User: The target is the UPF0250 protein NCTC13315_01625 from Legionellaceae: MTDKPLIEFPCDFPIKIIGTYSVTFNQDITAIILKHFPKTDASNISYKQSEHGNYAAITATVYPTCQQELDALYQELTQYPGMKMVL

The starting binder is a nanobody: QVQLVESGGGLVQAGGSLRLSCAASGFSLSIGTTGWYRQAPGKQRELVAAINDDGDTYYADFVEGRFTISRGNAKNTVYLQMNSLSVEDTAVYYCATEYLDELGSVYYYWGQGTQVTVSS

Co-folded model of the target and the binder:
């Protein structure tokens, strides 16, 4: 759990994606997730909006088989306008 | 070697305050996103607060304005100031960081945890 700097693949990998709310945020982020991980169970993607409406949060579990797959998702997410955190 | 070390936990009475520290060595916390997580016995680990490379912050709803995350770049340390603590805040608190290197690889590091115990 602690002191493990590398991820063992393949694995179920939960991620939380937080960005500035927009009417298209959920659609765009979901599309990015499914582009990189098309086998993701879309019924398990959850969507929340912050109490004051300033942020949107998406929680998903993806199944990367290598570091390069995970890296590709993170690279696209971090470049999305209004992205704040990918956790 | 990359290392995250939490400190500042302990026993505190309800209504009290603690300041947790997450000191990093081997890389700079300013290039990534650092989060505080907590795990109470028998419960899943949950995100408490996070701060990204730009200094933007996020707090879980249960924080209710009681906690503040901050980063001291000179000491390569992320802090969690916890005020108005209640028994429900009792947990092991972990810091974790992630960053994207120059080659586009994502790295994740977790600390060992520090115990926070709030007595009534």
């Amino acid at each position: 759990m602690t002191d493990k700097p590398l991820i063992e693949f393949p694995c179920d990998f939960p991620i939380k994606i937080i960005g500035t709310y927009s009417v298209t945020f959920n659609q765009d982020i979901t599309a990015i997730i499914l582009k990189h991980f098309p086998k993701t169970d879309a019924s398990n993607i959850s969507y929340k909006q912050s109490e004051h409406g300033n942020y949107a949060a998406i929680t998903a579990t993806v199944y990367p088989t290598c570091q390069q797959e995970l890296d590709a998702l993170y690279q696209e997410l971090t470049q999305y306008p209004g992205m704040k955190m990918v956790l | 070697q990359v290392q995250l070390v939490e400190s500042g936990g302990g026993l505190v009475q309800a209504g009290g305050s603690l300041r947790l520290s997450c000191a990093a060595s081997g890389f700079s916390l300013s290039i990534g996103t650092t989060g505080w997580y907590r795990q109470a016995p028998g419960k899943q680990r949950e995100l408490v607060a996070a701060i990204n490379d730009d200094g933007d912050t996020y707090y879980a709803d249960f924080v209710e304005g009681r906690f503040t995350i901050s980063r001291g770049n000179a000491k390569n340390t992320v802090y969690l100031q916890m005020n108005s603590l209640s028994v429900e805040d009792t947990a092991v608190y972990y810091c974790a960081t992630e960053y994207l290197d120059e080659l586009g690889s994502v790295y994740y590091y977790w600390g060992q945890g520090t115990q926070v115990t709030v007595s009534s």

How does it sit on the target?

Advisor: All structures and binding effects here are predictions from modelled interfaces, not measurements. Numbering is sequential along each chain, not by an antibody scheme.

The binder's Thr33, Leu47, Ala50, Tyr58 and Glu98 cover a strand surface formed by target Lys16, Ile18, Met85 and Leu87. Binder Asn52 and Asp56 hold target Lys84 through a hydrogen bond to its backbone and a salt bridge, respectively. CDR3 follows a target helix, with binder Gly104, Val106 and Tyr108 meeting its Gln75, Asp71 and Tyr74. This design is the reference until a favored mutant replaces it.

User: What does Leu100Ile do in CDR3?

Advisor: The calculation is indifferent to Leu100Ile. Leucine skims target Gln75 and Thr78, while isoleucine settles against Thr78, and binder Thr33 loses contact with target Leu87. The small gain and loss may cancel, and leucine stays.

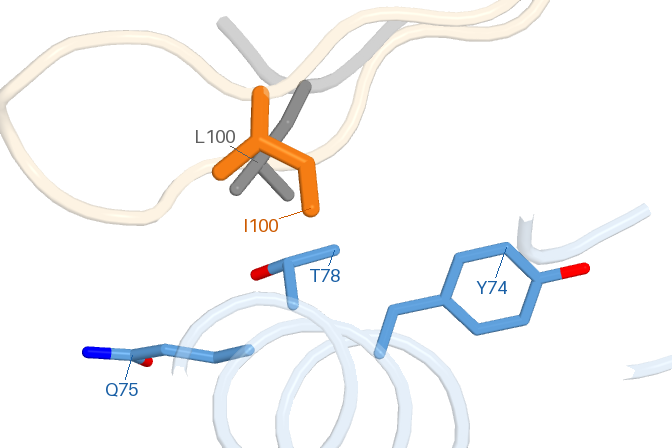
Leu100Ile near target Tyr74, Gln75 and Thr78, with the old side chain gray, the new one orange and target residues blue. These views use one predicted model apiece and draw its polar contacts as dashes; the text follows the consensus of the predictions, so the two can differ.

User: And Tyr58Leu in CDR2?

Advisor: Tyr58Leu is disfavored and is dropped. Tyrosine lies against target Ile18 and Met85. Leucine cannot be placed reliably, so it is only a guess that it covers this greasy patch less well than a broad ring.

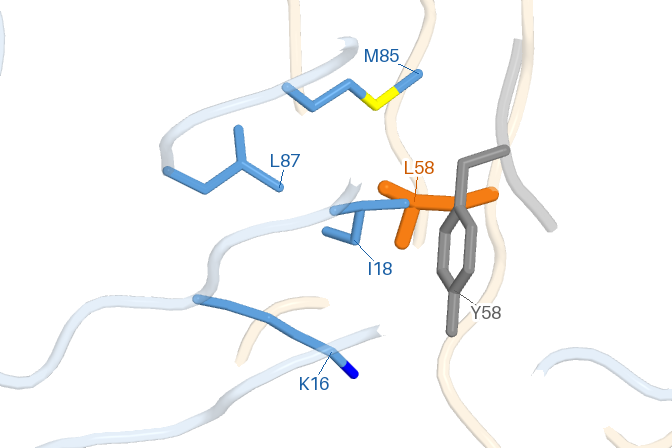
Tyr58Leu with target Lys16, Ile18, Met85 and Leu87.

User: How does Tyr108His fare in CDR3?

Advisor: The calculation favors Tyr108His, which becomes the reference. Tyrosine contacts target Ile7, Phe13 and Tyr74 and hydrogen-bonds to Tyr74, whereas histidine in this model only rests against Tyr74. A smaller ring may fit more easily, but the contacts do not explain the gain.

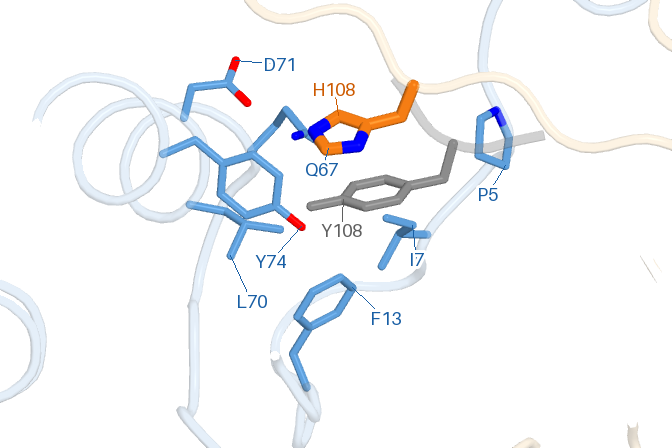
Tyr108His among target residues including Ile7, Phe13 and Tyr74.

User: What about Ser105Thr in the same loop?

Advisor: Ser105Thr makes no appreciable difference, so serine remains. Serine grazes target Gln75, and threonine also reaches Asp71, but neither sits firmly on the helix here.

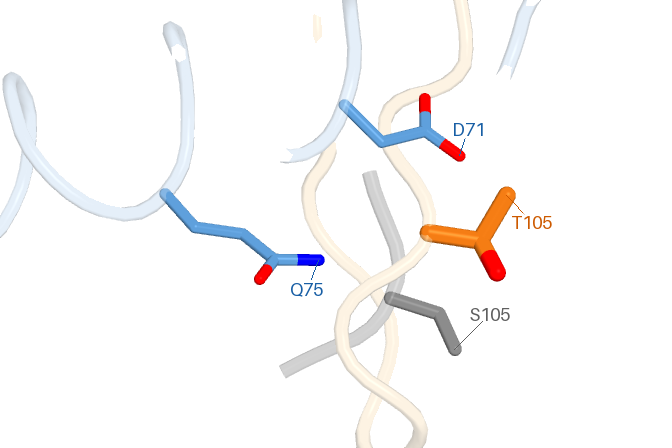
Ser105Thr beside target Asp71 and Gln75.

User: What happens with Glu98Val, also in CDR3?

Advisor: Glu98Val is strongly favored and joins His108 in the reference. Glutamate leans on target Leu87, while valine touches both Leu87 and Tyr74, bridging strand and helix. Binder Val106 also gains target Leu70, although binder Ala50 loses Leu87. Burying a carboxylate without a partner is costly, so a compact hydrocarbon probably suits this nonpolar spot much better.

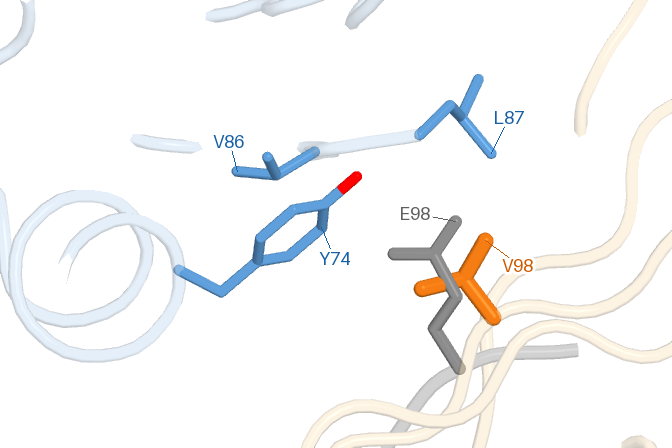
Glu98Val with target Tyr74, Val86 and Leu87.

User: And Ser105Thr + Tyr107His?

Advisor: The pair comes out level with the reference and is not kept. Binder residue 105 goes from brushing target Asp71 and Gln75 to resting on Gln67 and Asp71. Nearby in CDR3, histidine gives up most of tyrosine's contact with target Lys4, possibly offsetting that closer fit.

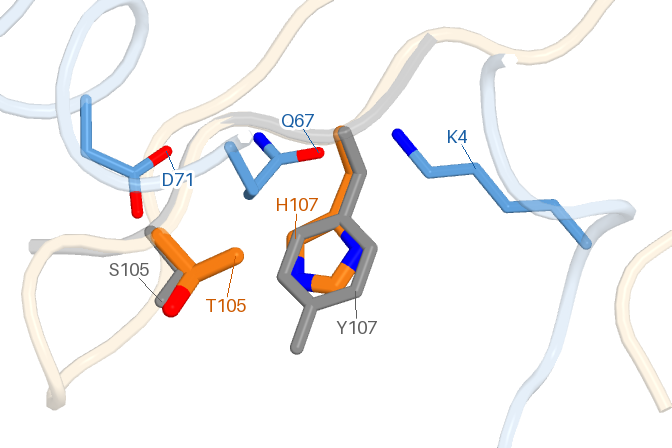
Ser105Thr + Tyr107His near target Lys4, Gln67 and Asp71.

User: What does Thr33Val do in CDR1?

Advisor: Thr33Val leaves the prediction about where it is, and threonine stays. These similarly shaped side chains both lie on target Met85 and Leu87, suggesting that the hydroxyl matters little.

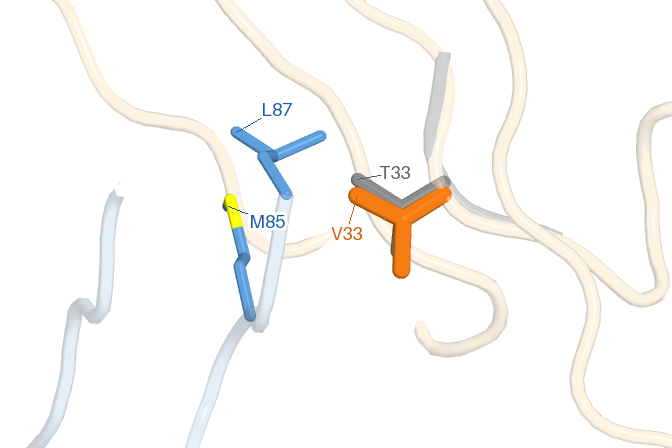
Thr33Val against target Met85 and Leu87.

User: And Thr33Tyr?

Advisor: Thr33Tyr is neither favored nor disfavored, so the reference holds. The ring keeps target Met85 and trades Leu87 for Val86, while binder Leu100 picks up target Tyr74. The site seems to accommodate bulk without rewarding it.

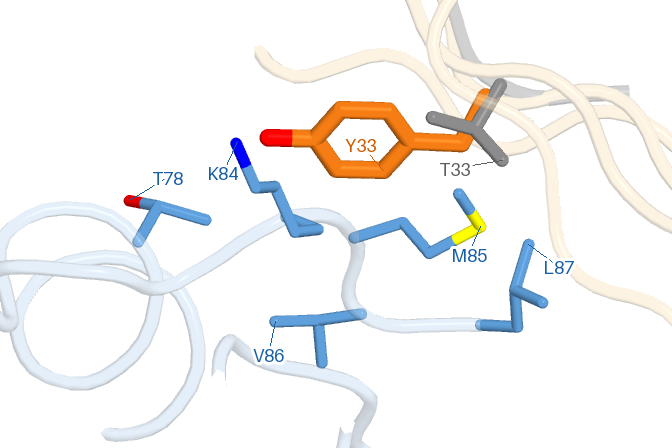
Thr33Tyr with target Thr78, Lys84, Met85, Val86 and Leu87.

User: How does Ser28Thr + Ser105Thr compare?

Advisor: This mutant is favored by the calculation, and both mutations enter the reference. Binder residue 28, in CDR1, has no lasting target contact in either form. Thr105 sits against target Asp71, where serine only skims Asp71 and Gln75, and binder Leu100 gains target Tyr74.

CDR3 may be better seated, but neither mutation can take the credit. Ser105Thr alone is neutral on an earlier reference, and Ser28Thr is not seen alone.

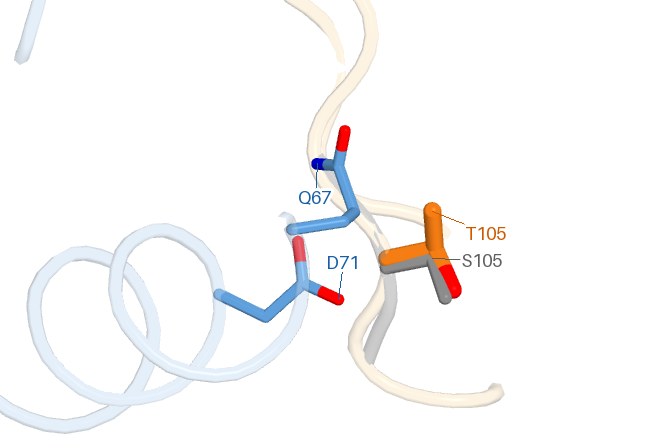
The Ser105Thr mutation beside target Gln67 and Asp71.

User: What about Thr57Leu in CDR2?

Advisor: Thr57Leu ties with the reference and is set aside. Both side chains graze target Met85, with leucine also brushing Tyr55, and binder Asp56 gains packing against target Lys84. Position 57 appears too peripheral for this extra hydrocarbon to help.

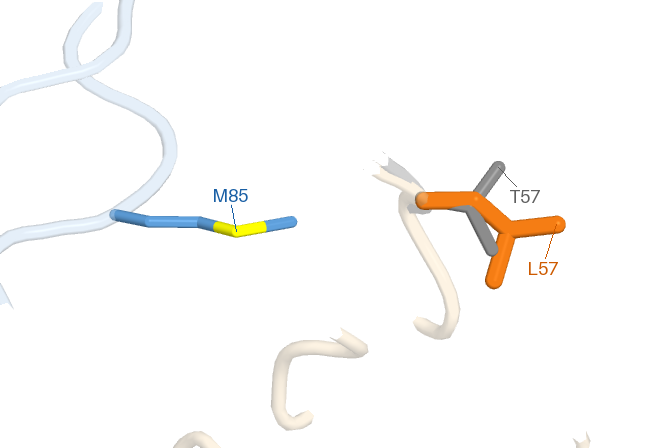
Thr57Leu near target Met85.

User: And Leu103Thr in CDR3?

Advisor: The calculation has no real preference, so leucine remains. Either residue makes only glancing contact with target Gln75, which may be why a smaller, more polar side chain is tolerated.

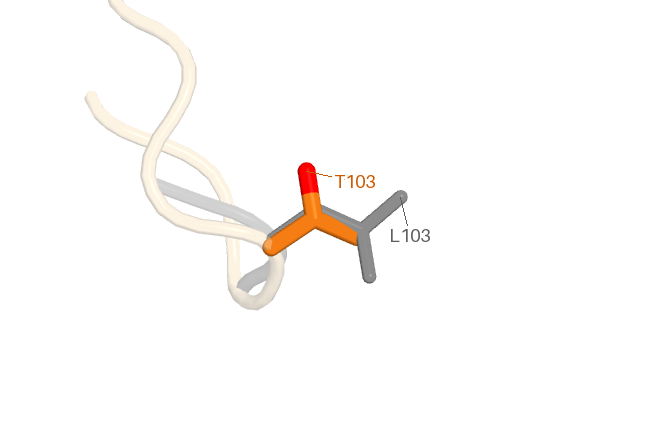
Leu103Thr, with no target residue near enough to draw.

User: What comes of Thr33Ile?

Advisor: Thr33Ile is neutral and is not adopted. Isoleucine covers target Met85 and Leu87 just as threonine does. Together with valine and tyrosine, it suggests that threonine already supplies the packing this position needs.

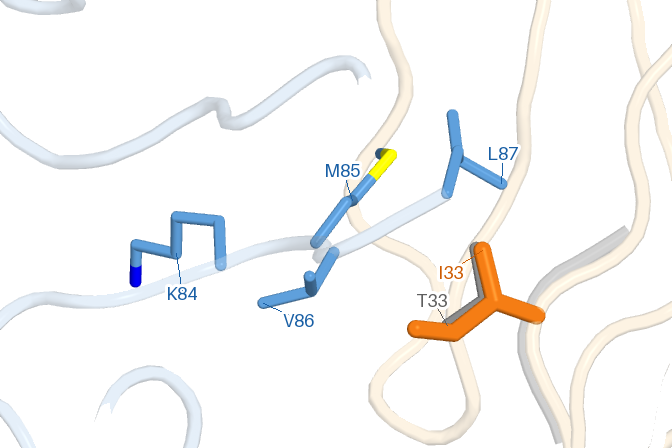
Thr33Ile alongside target Lys84, Met85, Val86 and Leu87.

User: How about Thr33Val + Val98Glu?

Advisor: The calculation strongly disfavors this pair, and the reference stands. Binder residue 33 keeps target Met85 and Leu87, but Glu98 loses Tyr74 and retains only Leu87. Binder His108 loses a hydrogen bond to target Tyr74 that it makes in the current reference, and binder Thr105 loses its packing on target Asp71. Binder Ala50 regains target Leu87.

Since Thr33Val alone is neutral and Glu98Val alone is strongly favored on earlier references, the returning glutamate is the likely cause.

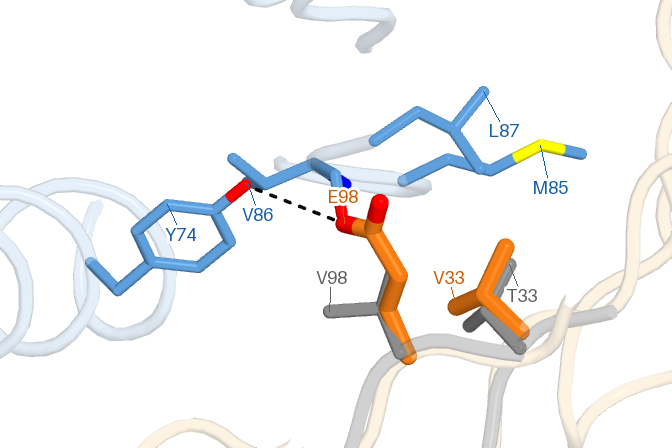
Thr33Val + Val98Glu with target Tyr74, Met85, Val86 and Leu87.

User: What does Tyr58Phe do?

Advisor: Tyr58Phe is on a par with the reference, which keeps tyrosine. Both rings cover target Lys16, Ile18 and Met85, although binder Thr105 slips off target Asp71 in the mutant. Given the disfavored leucine, the aromatic ring seems to matter more than its hydroxyl.

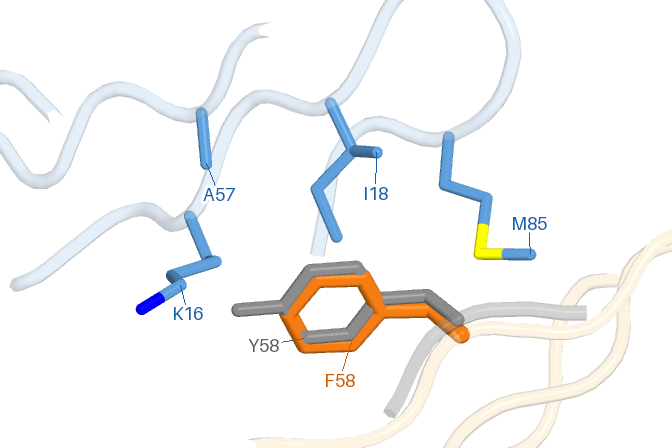
Tyr58Phe over target Lys16, Ile18, Ala57 and Met85.

User: And Thr57Tyr + Val106Leu?

Advisor: The combination is disfavored, and neither mutation is carried forward. Binder residue 57 still only brushes target Met85. Leu106 preserves valine's backbone hydrogen bonds to target Gln67 and Asp71 and its packing on Asp71 and Tyr74, but loses Leu70. Binder Thr105 also loses its packing on target Asp71, and binder His108 loses both packing and hydrogen bonding with target Tyr74.

The longer leucine may unseat this stretch of CDR3, though the paired mutations leave the cause unresolved.

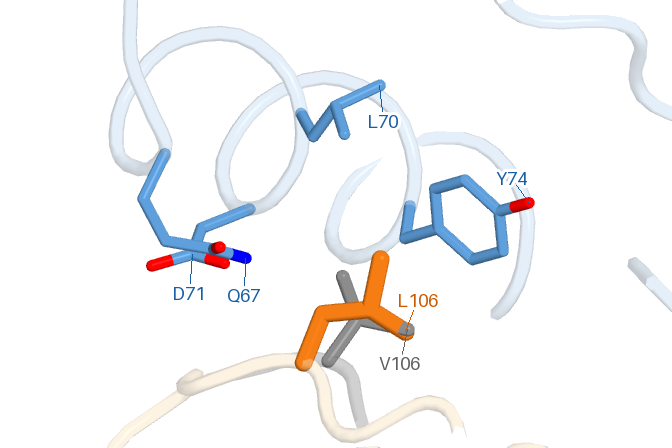
The Val106Leu mutation beside target Gln67, Leu70, Asp71 and Tyr74.

User: What happens with Leu100Tyr?

Advisor: Leu100Tyr is disfavored by the calculation, so leucine stays. In the reference it lies across target Tyr74, Gln75 and Thr78. Tyrosine gives up Gln75 and hydrogen-bonds to the backbone of target Val86, while binder Val98 loses target Tyr74. The new bond apparently does not repay the disturbed packing.

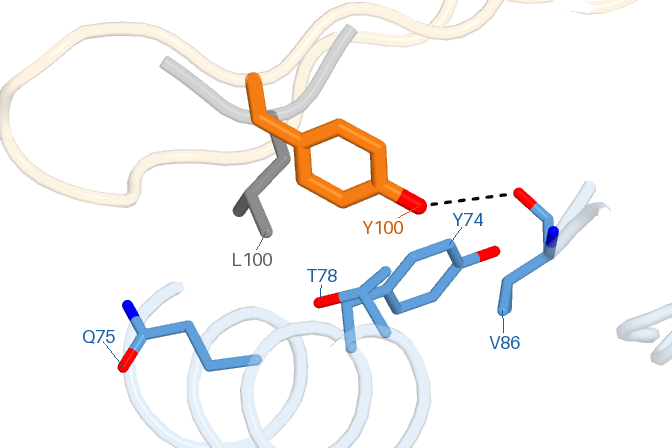
Leu100Tyr with target Tyr74, Gln75, Thr78 and Val86.

User: Which design is best overall?

Advisor: The one carrying Ser28Thr + Glu98Val + Ser105Thr + Tyr108His is strongly favored over the start, with a confidently modelled interface. Its sequence is: QVQLVESGGGLVQAGGSLRLSCAASGFTLSIGTTGWYRQAPGKQRELVAAINDDGDTYYADFVEGRFTISRGNAKNTVYLQMNSLSVEDTAVYYCATVYLDELGTVYHYWGQGTQVTVSS

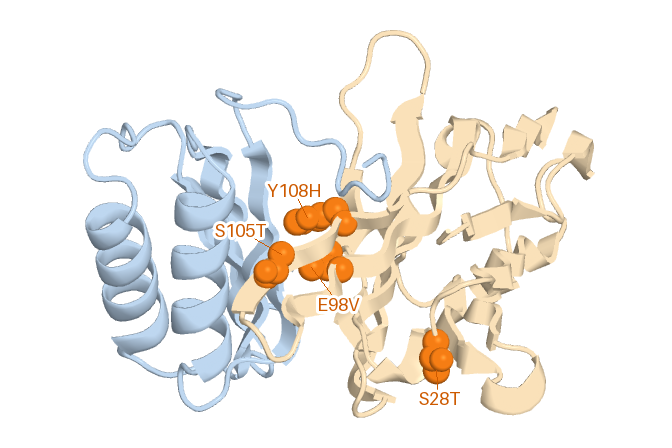
The final complex, with the target pale blue, the binder pale orange and side chains that differ from the start as orange spheres.

User: What does this target want from a binder?

Advisor: The predictions favor compact, mostly nonpolar packing around target Tyr74 and Leu87. The clearest preference is valine over glutamate at binder position 98. Along the target helix, the favored binder has Leu100, Val106 and histidine rather than tyrosine at 108, with backbone hydrogen bonds from residues 104 and 106. Threonines at 28 and 105 are favored as a pair.

On the strands, the predictions favor an aromatic ring at binder position 58, over target Ile18 and Met85. Binder Leu47, Asn52 and Asp56 keep their contacts, though their preferences are untested. Binder positions 33 and 103 tolerate the substitutions tried, as 57 does leucine.

The calculations argue against glutamate at binder position 98, leucine at 58, tyrosine at 100 and, less certainly, a longer side chain at 106.